# Tuning a minibinder against a capsule biosynthesis phosphatase

The target is a capsule biosynthesis phosphatase, or possibly one domain of it.

Target sequence: MTNELHTNTDMAGGSALLDDALIDGDGTLVVDIDGTLCPIKGKEESYADLVPYSDMVEKLRAYQAKGFNILLFTARNMNTHKGNLGRINKFTAPVLIEWLAKWDIPYDELMFGKPWPQKKGFYIDDRTIRPREFLELNLDEIEALLERDRLLEHSK

Its binding site combines nonpolar side chains (Val51, Pro52, Tyr53, Val57 and Trp103) with charged ones, including Asp49, Asp55 and Lys102. The binder is a helical miniprotein of 83 residues.

Starting binder: RTVFEHFVDRIQELLADGTLSRAERIKKLKKYVKLAKQYIDQTKKALKNTKSPDKRATYKAQIKVVEDYLAELQARLAEVEAQ

Structure prediction before any mutation:
């Protein structure tokens, strides 16, 4: 239960909390990087030079401070290396890890190998929200959104 | 440390770095001019998308600070290129 990163135990001091007073950090946020924490890299740009989105990082840090586990999960360079995780480890991971440290991006775990759905594909999942929804909604609103989209019954 | 604070620190380090060659200084100044413009654009979008008065005031102040640094970076670049 306890780890070397932030935990609910670290937050158990009974502090008076603002609008997020009821956040209970007993879950994991699985968070994308490109197009979510930073812009999608243009052809003439370097991953090392991307500037992260301040509002996304700030809100992610707030969730981590409340005890949520942060797992970064990226499809970065999966198309380039044809899914070869050995090449991702050698060529992609060092650049990303350095960038995360450079900007003090909050995370507890980092995972490569997310399937890339190509330009015209997309992810479908009952436990996902879009970056704008993460920015604009509080936890209660997010839970309501996820419940609305939950498909517990066959056919609507 | 916020992304804003890290970004400002890096700009200040570049502007204060006396160890760079002329060519390397030009390259880094051009890079940070581009990054400052990107930061301003990103923060203006964040400002448009938030209703919190405190966050809006913070974003406006941060934009102003980075706009001032962008002007300084551009002036330094022009100075170095003229040498």
């Amino acid at each position: 239960m306890t780890n070397e990163l932030h935990t609910n135990t670290d937050m158990a001091g009974g502090s008076a909390l603002l609008d997020d007073a009821l956040i209970d950090g007993d879950g994991t946020l699985v968070v994308d990087i490109d197009g979510t924490l930073c812009p999608i890299k243009g052809k003439e740009e370097s991953y090392a030079d991307l500037v992260p989105y301040s509002d996304m990082v700030e809100k992610l840090r707030a969730y981590q401070a409340k005890g949520f586990n942060i797992l970064l999960f990226t499809a970065r360079n999966m198309n380039t290396h044809k899914g070869n995780l050995g090449r991702i480890n050698k060529f992609t991971a060092p650049v990303l890890i350095e960038w995360l440290a450079k900007w003090d991006i909050p995370y507890d775990e980092l995972m490569f190998g997310k399937p890339w759905p190509q330009k015209k594909g997309f992810y479908i999942d009952d436990r996902t929200i879009r970056p704008r929804e993460f920015l604009e909604l509080n936890l209660d609103e997010i839970e309501a959104l996820l419940e609305r989209d939950r498909l517990l019954e066959h056919s609507k | 440390r916020t992304v804003f604070e890290h970004f400002v620190d890096r700009i200040q380090e570049l502007l204060a770095d006396g160890t760079l060659s002329r060519a390397e200084r030009i390259k880094k100044l051009k890079k940070y001019v581009k990054l400052a413009k990107q930061y301003i654009d990103q923060t203006k979008k964040a400002l448009k998308n938030t209703k919190s008065p405190d966050k809006r005031a913070t974003y406006k102040a941060q934009i102003k600070v980075v706009e001032d640094y962008l002007a300084e970076l551009q002036a330094r670049l022009a100075e170095v290129e003229a040498q």

All structures and outcomes here are computed predictions of the interface, not measurements. Each mutant is made from and compared with the working design, the best so far. Edits are always to the binder, and target residues are identified as such.

## The helices facing the site

What does R1Q do, given that Arg1, in a loop, only grazes target Arg61 and Asp104? Predicted affinity falls. The mutant has no reliable placement on the target, and such faint contacts do not explain why.

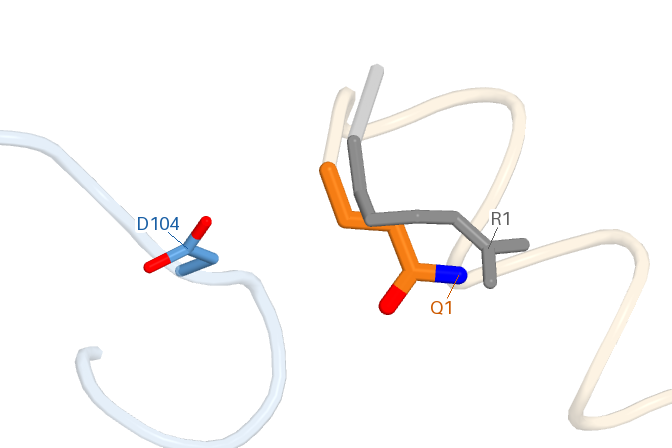
R1Q beside target Asp104, with the old side chain gray, the new one orange and target residues blue. Here and below, any dashes link polar atoms that lie close in one sampled model; the description keeps to bonds found in a majority of the models.

In helix 2, Lys31 forms a salt bridge with target Asp49, and Tyr39 hydrogen-bonds to target Ser54. How does K31E with Y39S fare? It is a poorer predicted binder, with an uncertain pose. Glutamate may repel the aspartate, and serine may be too short to keep the hydrogen bond.

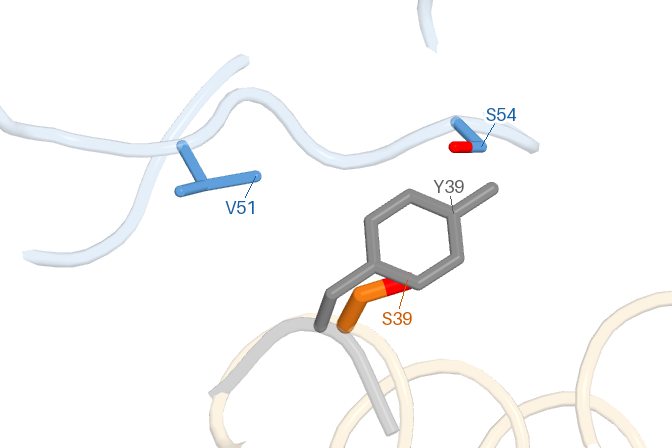
Y39S laid onto the earlier pose, with target Val51 and Ser54.

Lys34 pairs with target Glu45, while Gln42 hydrogen-bonds to the backbone of target Val51 and rests against target Tyr53. What follows from K34R with Q42S? The pair is computed to be unfavorable, and no clear binding mode emerges. Arginine keeps the charge, so serine's shorter reach is the likelier cause.

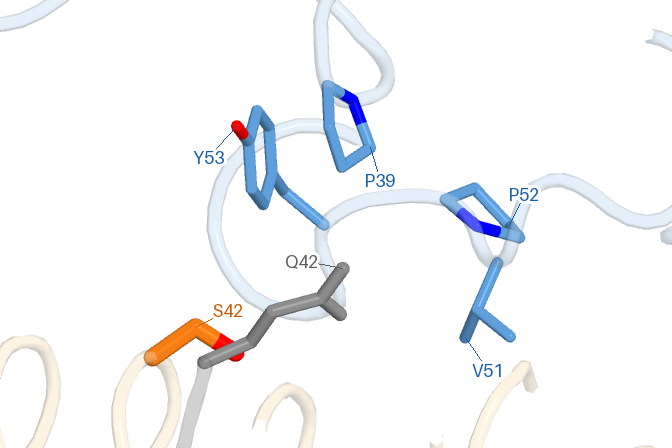
Q42S with target Pro39, Val51, Pro52 and Tyr53.

Arg10, in helix 1, lies against target Lys102 and hydrogen-bonds to its backbone. What does R10W do? Predicted affinity rises, and this becomes the working design. Trp10 packs against target Lys102 and Trp103, probably helping by replacing charge repulsion with a broad nonpolar contact. Elsewhere, Thr2 meets target Glu58 and binder Gln38 engages target Val51, while the binder loses its Lys34 salt bridge and Tyr39 hydrogen bond.

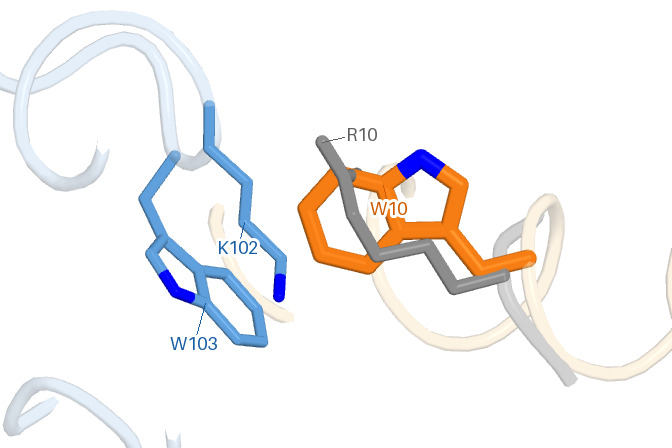
R10W with target Lys102 and Trp103.

## The nonpolar patch and the periphery

Val3 nestles among target Pro52, Ser54, Val57 and Trp103, and binder Lys31 still pairs with target Asp49. How does V3Q with K31A compare? It comes out far behind in the prediction, without a dependable pose. A polar amide in a mostly nonpolar niche, the missing salt bridge, or both could be responsible.

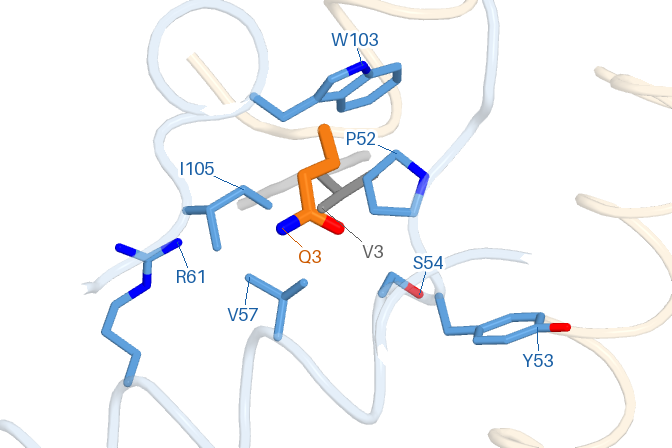
V3Q among target residues including Pro52, Ser54, Val57 and Trp103.

What about T50N, at a loop position with no lasting target contact? Predicted affinity is essentially unchanged, and the edit is not kept. Asn50 finds no steady partner either, which probably explains the indifference.

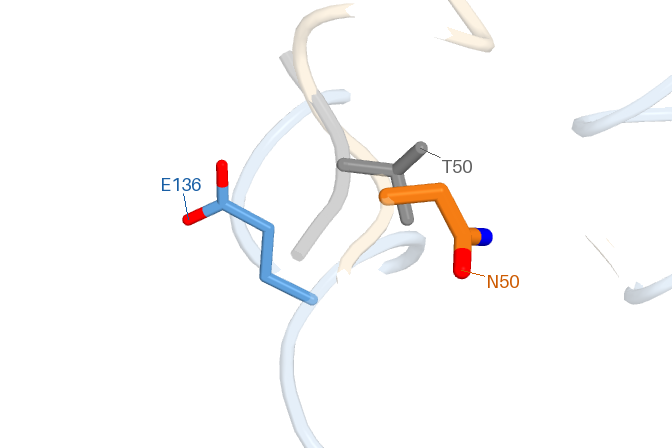
T50N with target Glu136.

Val3 occupies its niche, and His6 leans on target Trp103 and Asp104. What happens with V3W and H6W? The mutant is predicted to bind far worse and cannot be placed reliably. Two bulky rings may crowd helix 1 away from the surface.

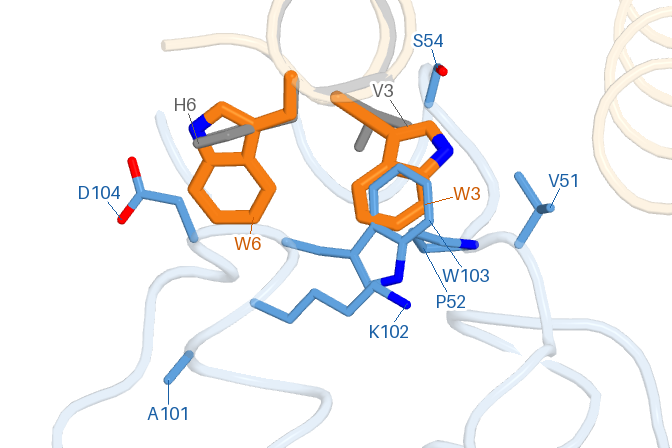
V3W and H6W laid onto the earlier pose, with target residues including Pro52, Trp103 and Asp104.

Trp10 covers target Lys102 and Trp103, while binder Gln42 touches target Val51 and Tyr53 and bonds to the valine's backbone. Where does W10Y with Q42W land? It comes out about level in the prediction and is not carried forward. Tyr10 keeps the packing and adds a hydrogen bond to the backbone of target Lys102. Trp42 gives up its backbone bond but lies against target Tyr53 and Asp55. Nearby, helix 2 loosens its contact with target Asp49 and Val51 and engages target Glu45, so gains and losses may cancel.

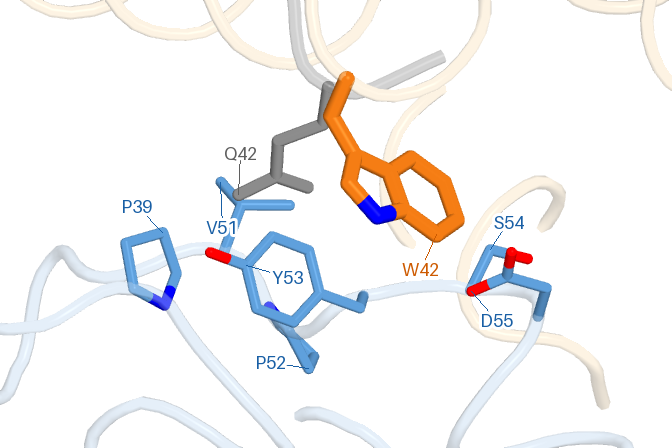
Q42W with target residues including Val51, Tyr53 and Asp55.

His6 and Trp10 both touch target Trp103. What do H6Y and W10M do together? Predicted affinity falls sharply, leaving the pose unresolved. Tyrosine may fit poorly at position 6, or methionine may be a weak substitute for a ring at position 10.

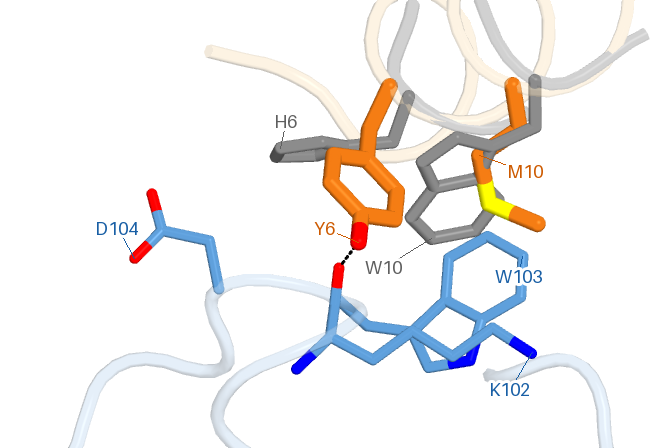
H6Y and W10M with target Lys102, Trp103 and Asp104.

## The target's Val51 loop and the charges around it

Gln42 bonds to the backbone of this target loop and contacts its Val51 and Tyr53. How does Q42K fare alone? It is a far poorer predicted binder, with no trustworthy pose. Since tryptophan is tolerated here alongside W10Y, losing the hydrogen bond seems an incomplete explanation. Placing a charge against nonpolar side chains may be the greater cost.

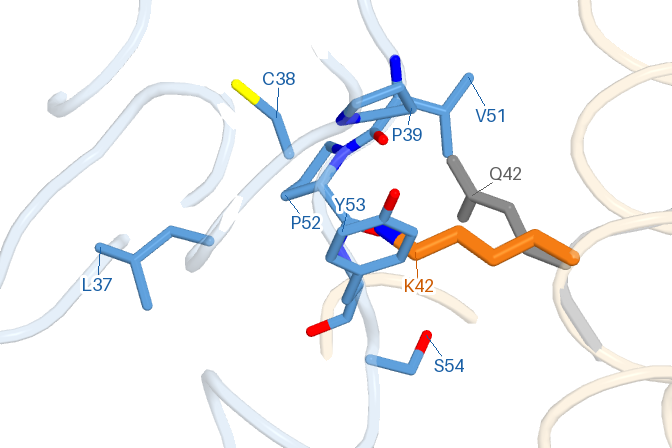
Q42K laid onto the earlier pose, with target residues including Pro39, Val51 and Tyr53.

What results from W10V with K31D, where Trp10 meets target Lys102 and Trp103 and binder Lys31 pairs with target Asp49? The combination is computed to be strongly unfavorable, and its placement is uncertain. Valine probably lacks the ring's reach, while aspartate would face another negative charge.

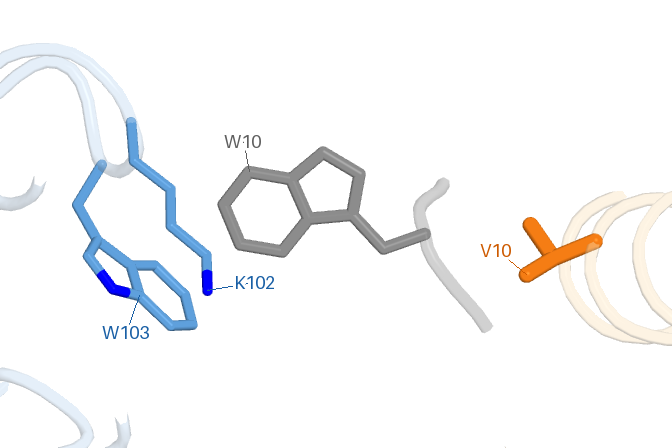
W10V laid onto the earlier pose, with target Lys102 and Trp103.

Phe4 only brushes target Ser54, and binder Asn49 now only skims target Arg132 and Glu136. What do F4R and N49K do? The mutant is predicted to bind much worse, with no settled pose. The old contacts explain little, though Arg4 might disturb the binder's fold, or Lys49 might repel target Arg132.

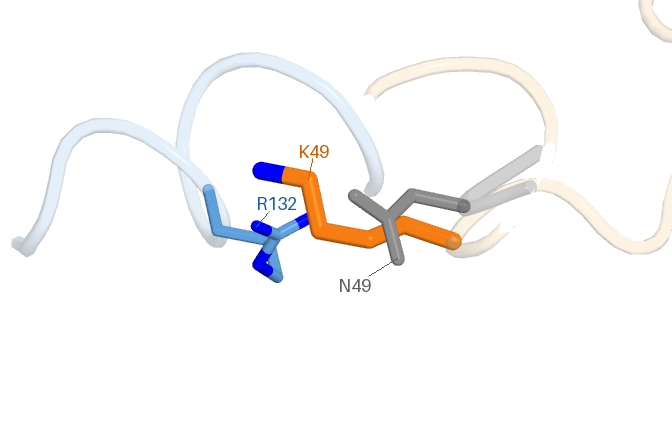
N49K laid onto the earlier pose, with target Arg132.

Ala46, in helix 2, makes glancing contact with target Asp55. What does A46K do? Predicted affinity drops steeply, and no convincing pose remains to show why. Perhaps a long side chain lacks room here, despite the opposite charge nearby.

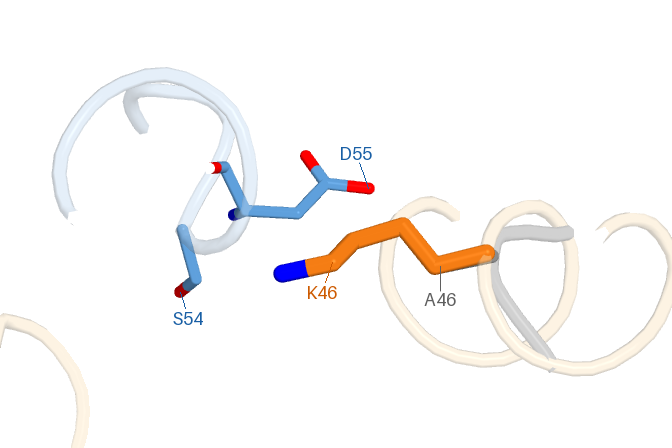
A46K laid onto the earlier pose, with target Ser54 and Asp55.

Gln38 sits against target Val51 and bonds to its backbone, while His6 touches target Trp103 and Asp104. How does H6D with Q38F compare? It comes out far behind in the prediction, lacking a clear binding mode. Phenylalanine cannot make the hydrogen bond, and Asp6 may repel target Asp104.

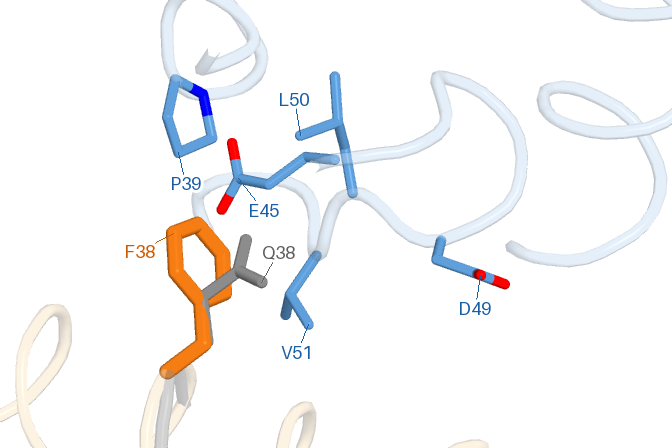
Q38F laid onto the earlier pose, with target residues including Asp49, Leu50 and Val51.

Leu35 rests on target Asp49 and Val51, and binder Tyr59, in helix 3, scarcely reaches target Asp55. What follows from L35M with Y59K? This is a far better predicted binder and becomes the working design. Met35 contacts target Val51 and Trp103, while binder Lys59 forms a salt bridge with target Asp55. Flexible nonpolar packing and the new charge pair may both contribute, but neither edit is tested alone.

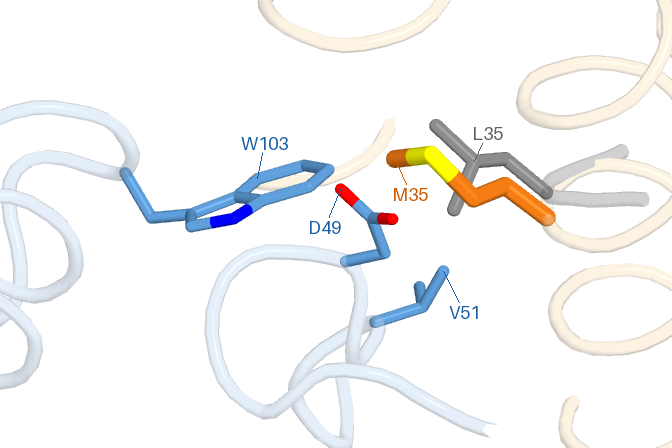
L35M with target Asp49, Val51 and Trp103.

Arg1 lightly touches target Arg61 and Asp104, and binder Trp10 still covers target Lys102 and Trp103. What about R1D with W10V? The mutant is predicted to bind worse. Asp1 sits near the like charge of target Glu58, and binder Val10 makes no steady contact. Either could outweigh a new hydrogen bond from Thr2 to target Arg61.

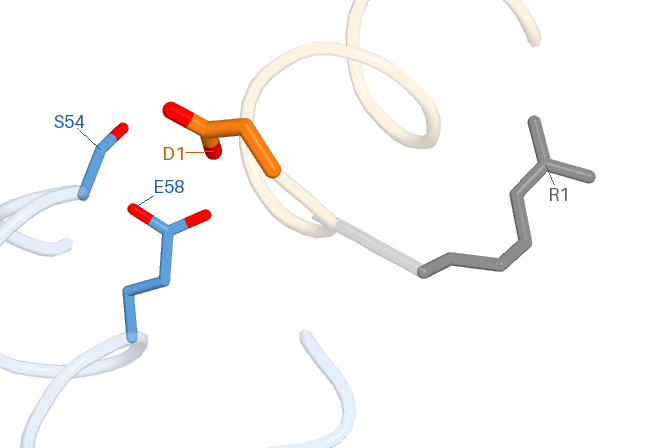
R1D with target Ser54 and Glu58, the old binder laid onto the new pose.

Phe7 lies against target Trp103, and binder Lys31 bridges to target Asp49. How does F7L with K31R fare? It comes out ahead in the prediction, and both edits are kept. Leu7 and Arg31 retain those contacts. Gln38 gains a bond to the backbone of target Asp49, while binder Met35 loses touch with target Trp103. A subtly improved fit along the loop may be the reason, with neither edit singled out.

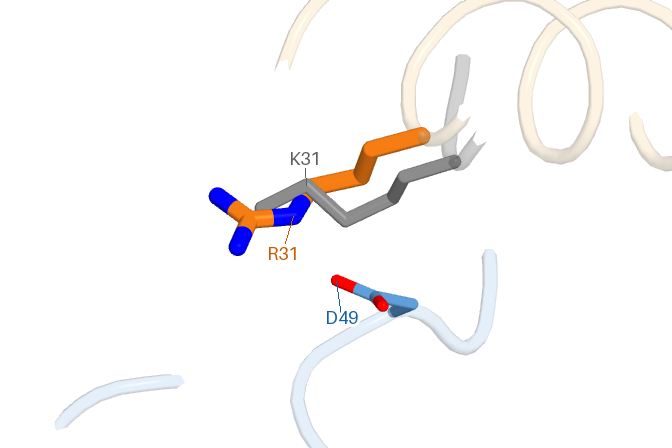
K31R with target Asp49.

## The whole interface

The best design overall carries F7L, R10W, K31R, L35M and Y59K, and is predicted to bind far better than the start, with a confidently modelled interface.

Final binder: RTVFEHLVDWIQELLADGTLSRAERIKKLKRYVKMAKQYIDQTKKALKNTKSPDKRATKKAQIKVVEDYLAELQARLAEVEAQ

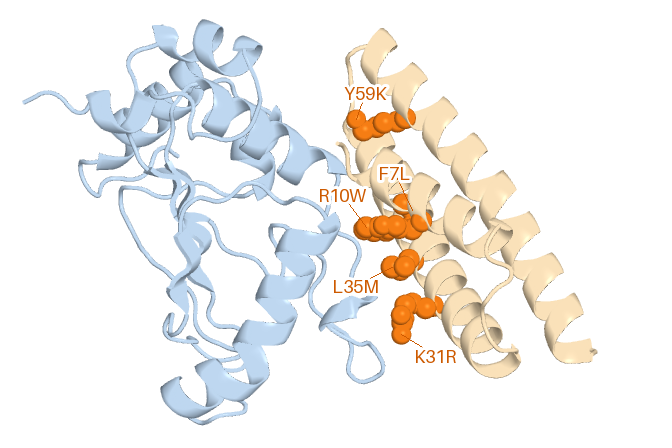
The final complex, with the target pale blue, the binder pale orange and side chains that differ from the start as orange spheres.

On binder helix 1, the predictions favor close packing around target Trp103: a compact nonpolar valine at position 3, histidine at 6, a hydrophobic residue at 7 and an aromatic ring at 10. On helix 2, they favor Met35 and Tyr39 against target Val51, with glutamines at 38 and 42 bonding to the target loop's backbone. Positive side chains at binder positions 31 and 59 complement target Asp49 and Asp55, and binder Asn49 hydrogen-bonds to target Arg132.

The predictions argue directly against lysine at binder positions 42 and 46 and glutamine at 1. Less certainly, because the edits come in pairs, they disfavor polar or bulky residues at 3, replacing histidine at 6, valine or methionine at 10, and losing the positive charge at 31.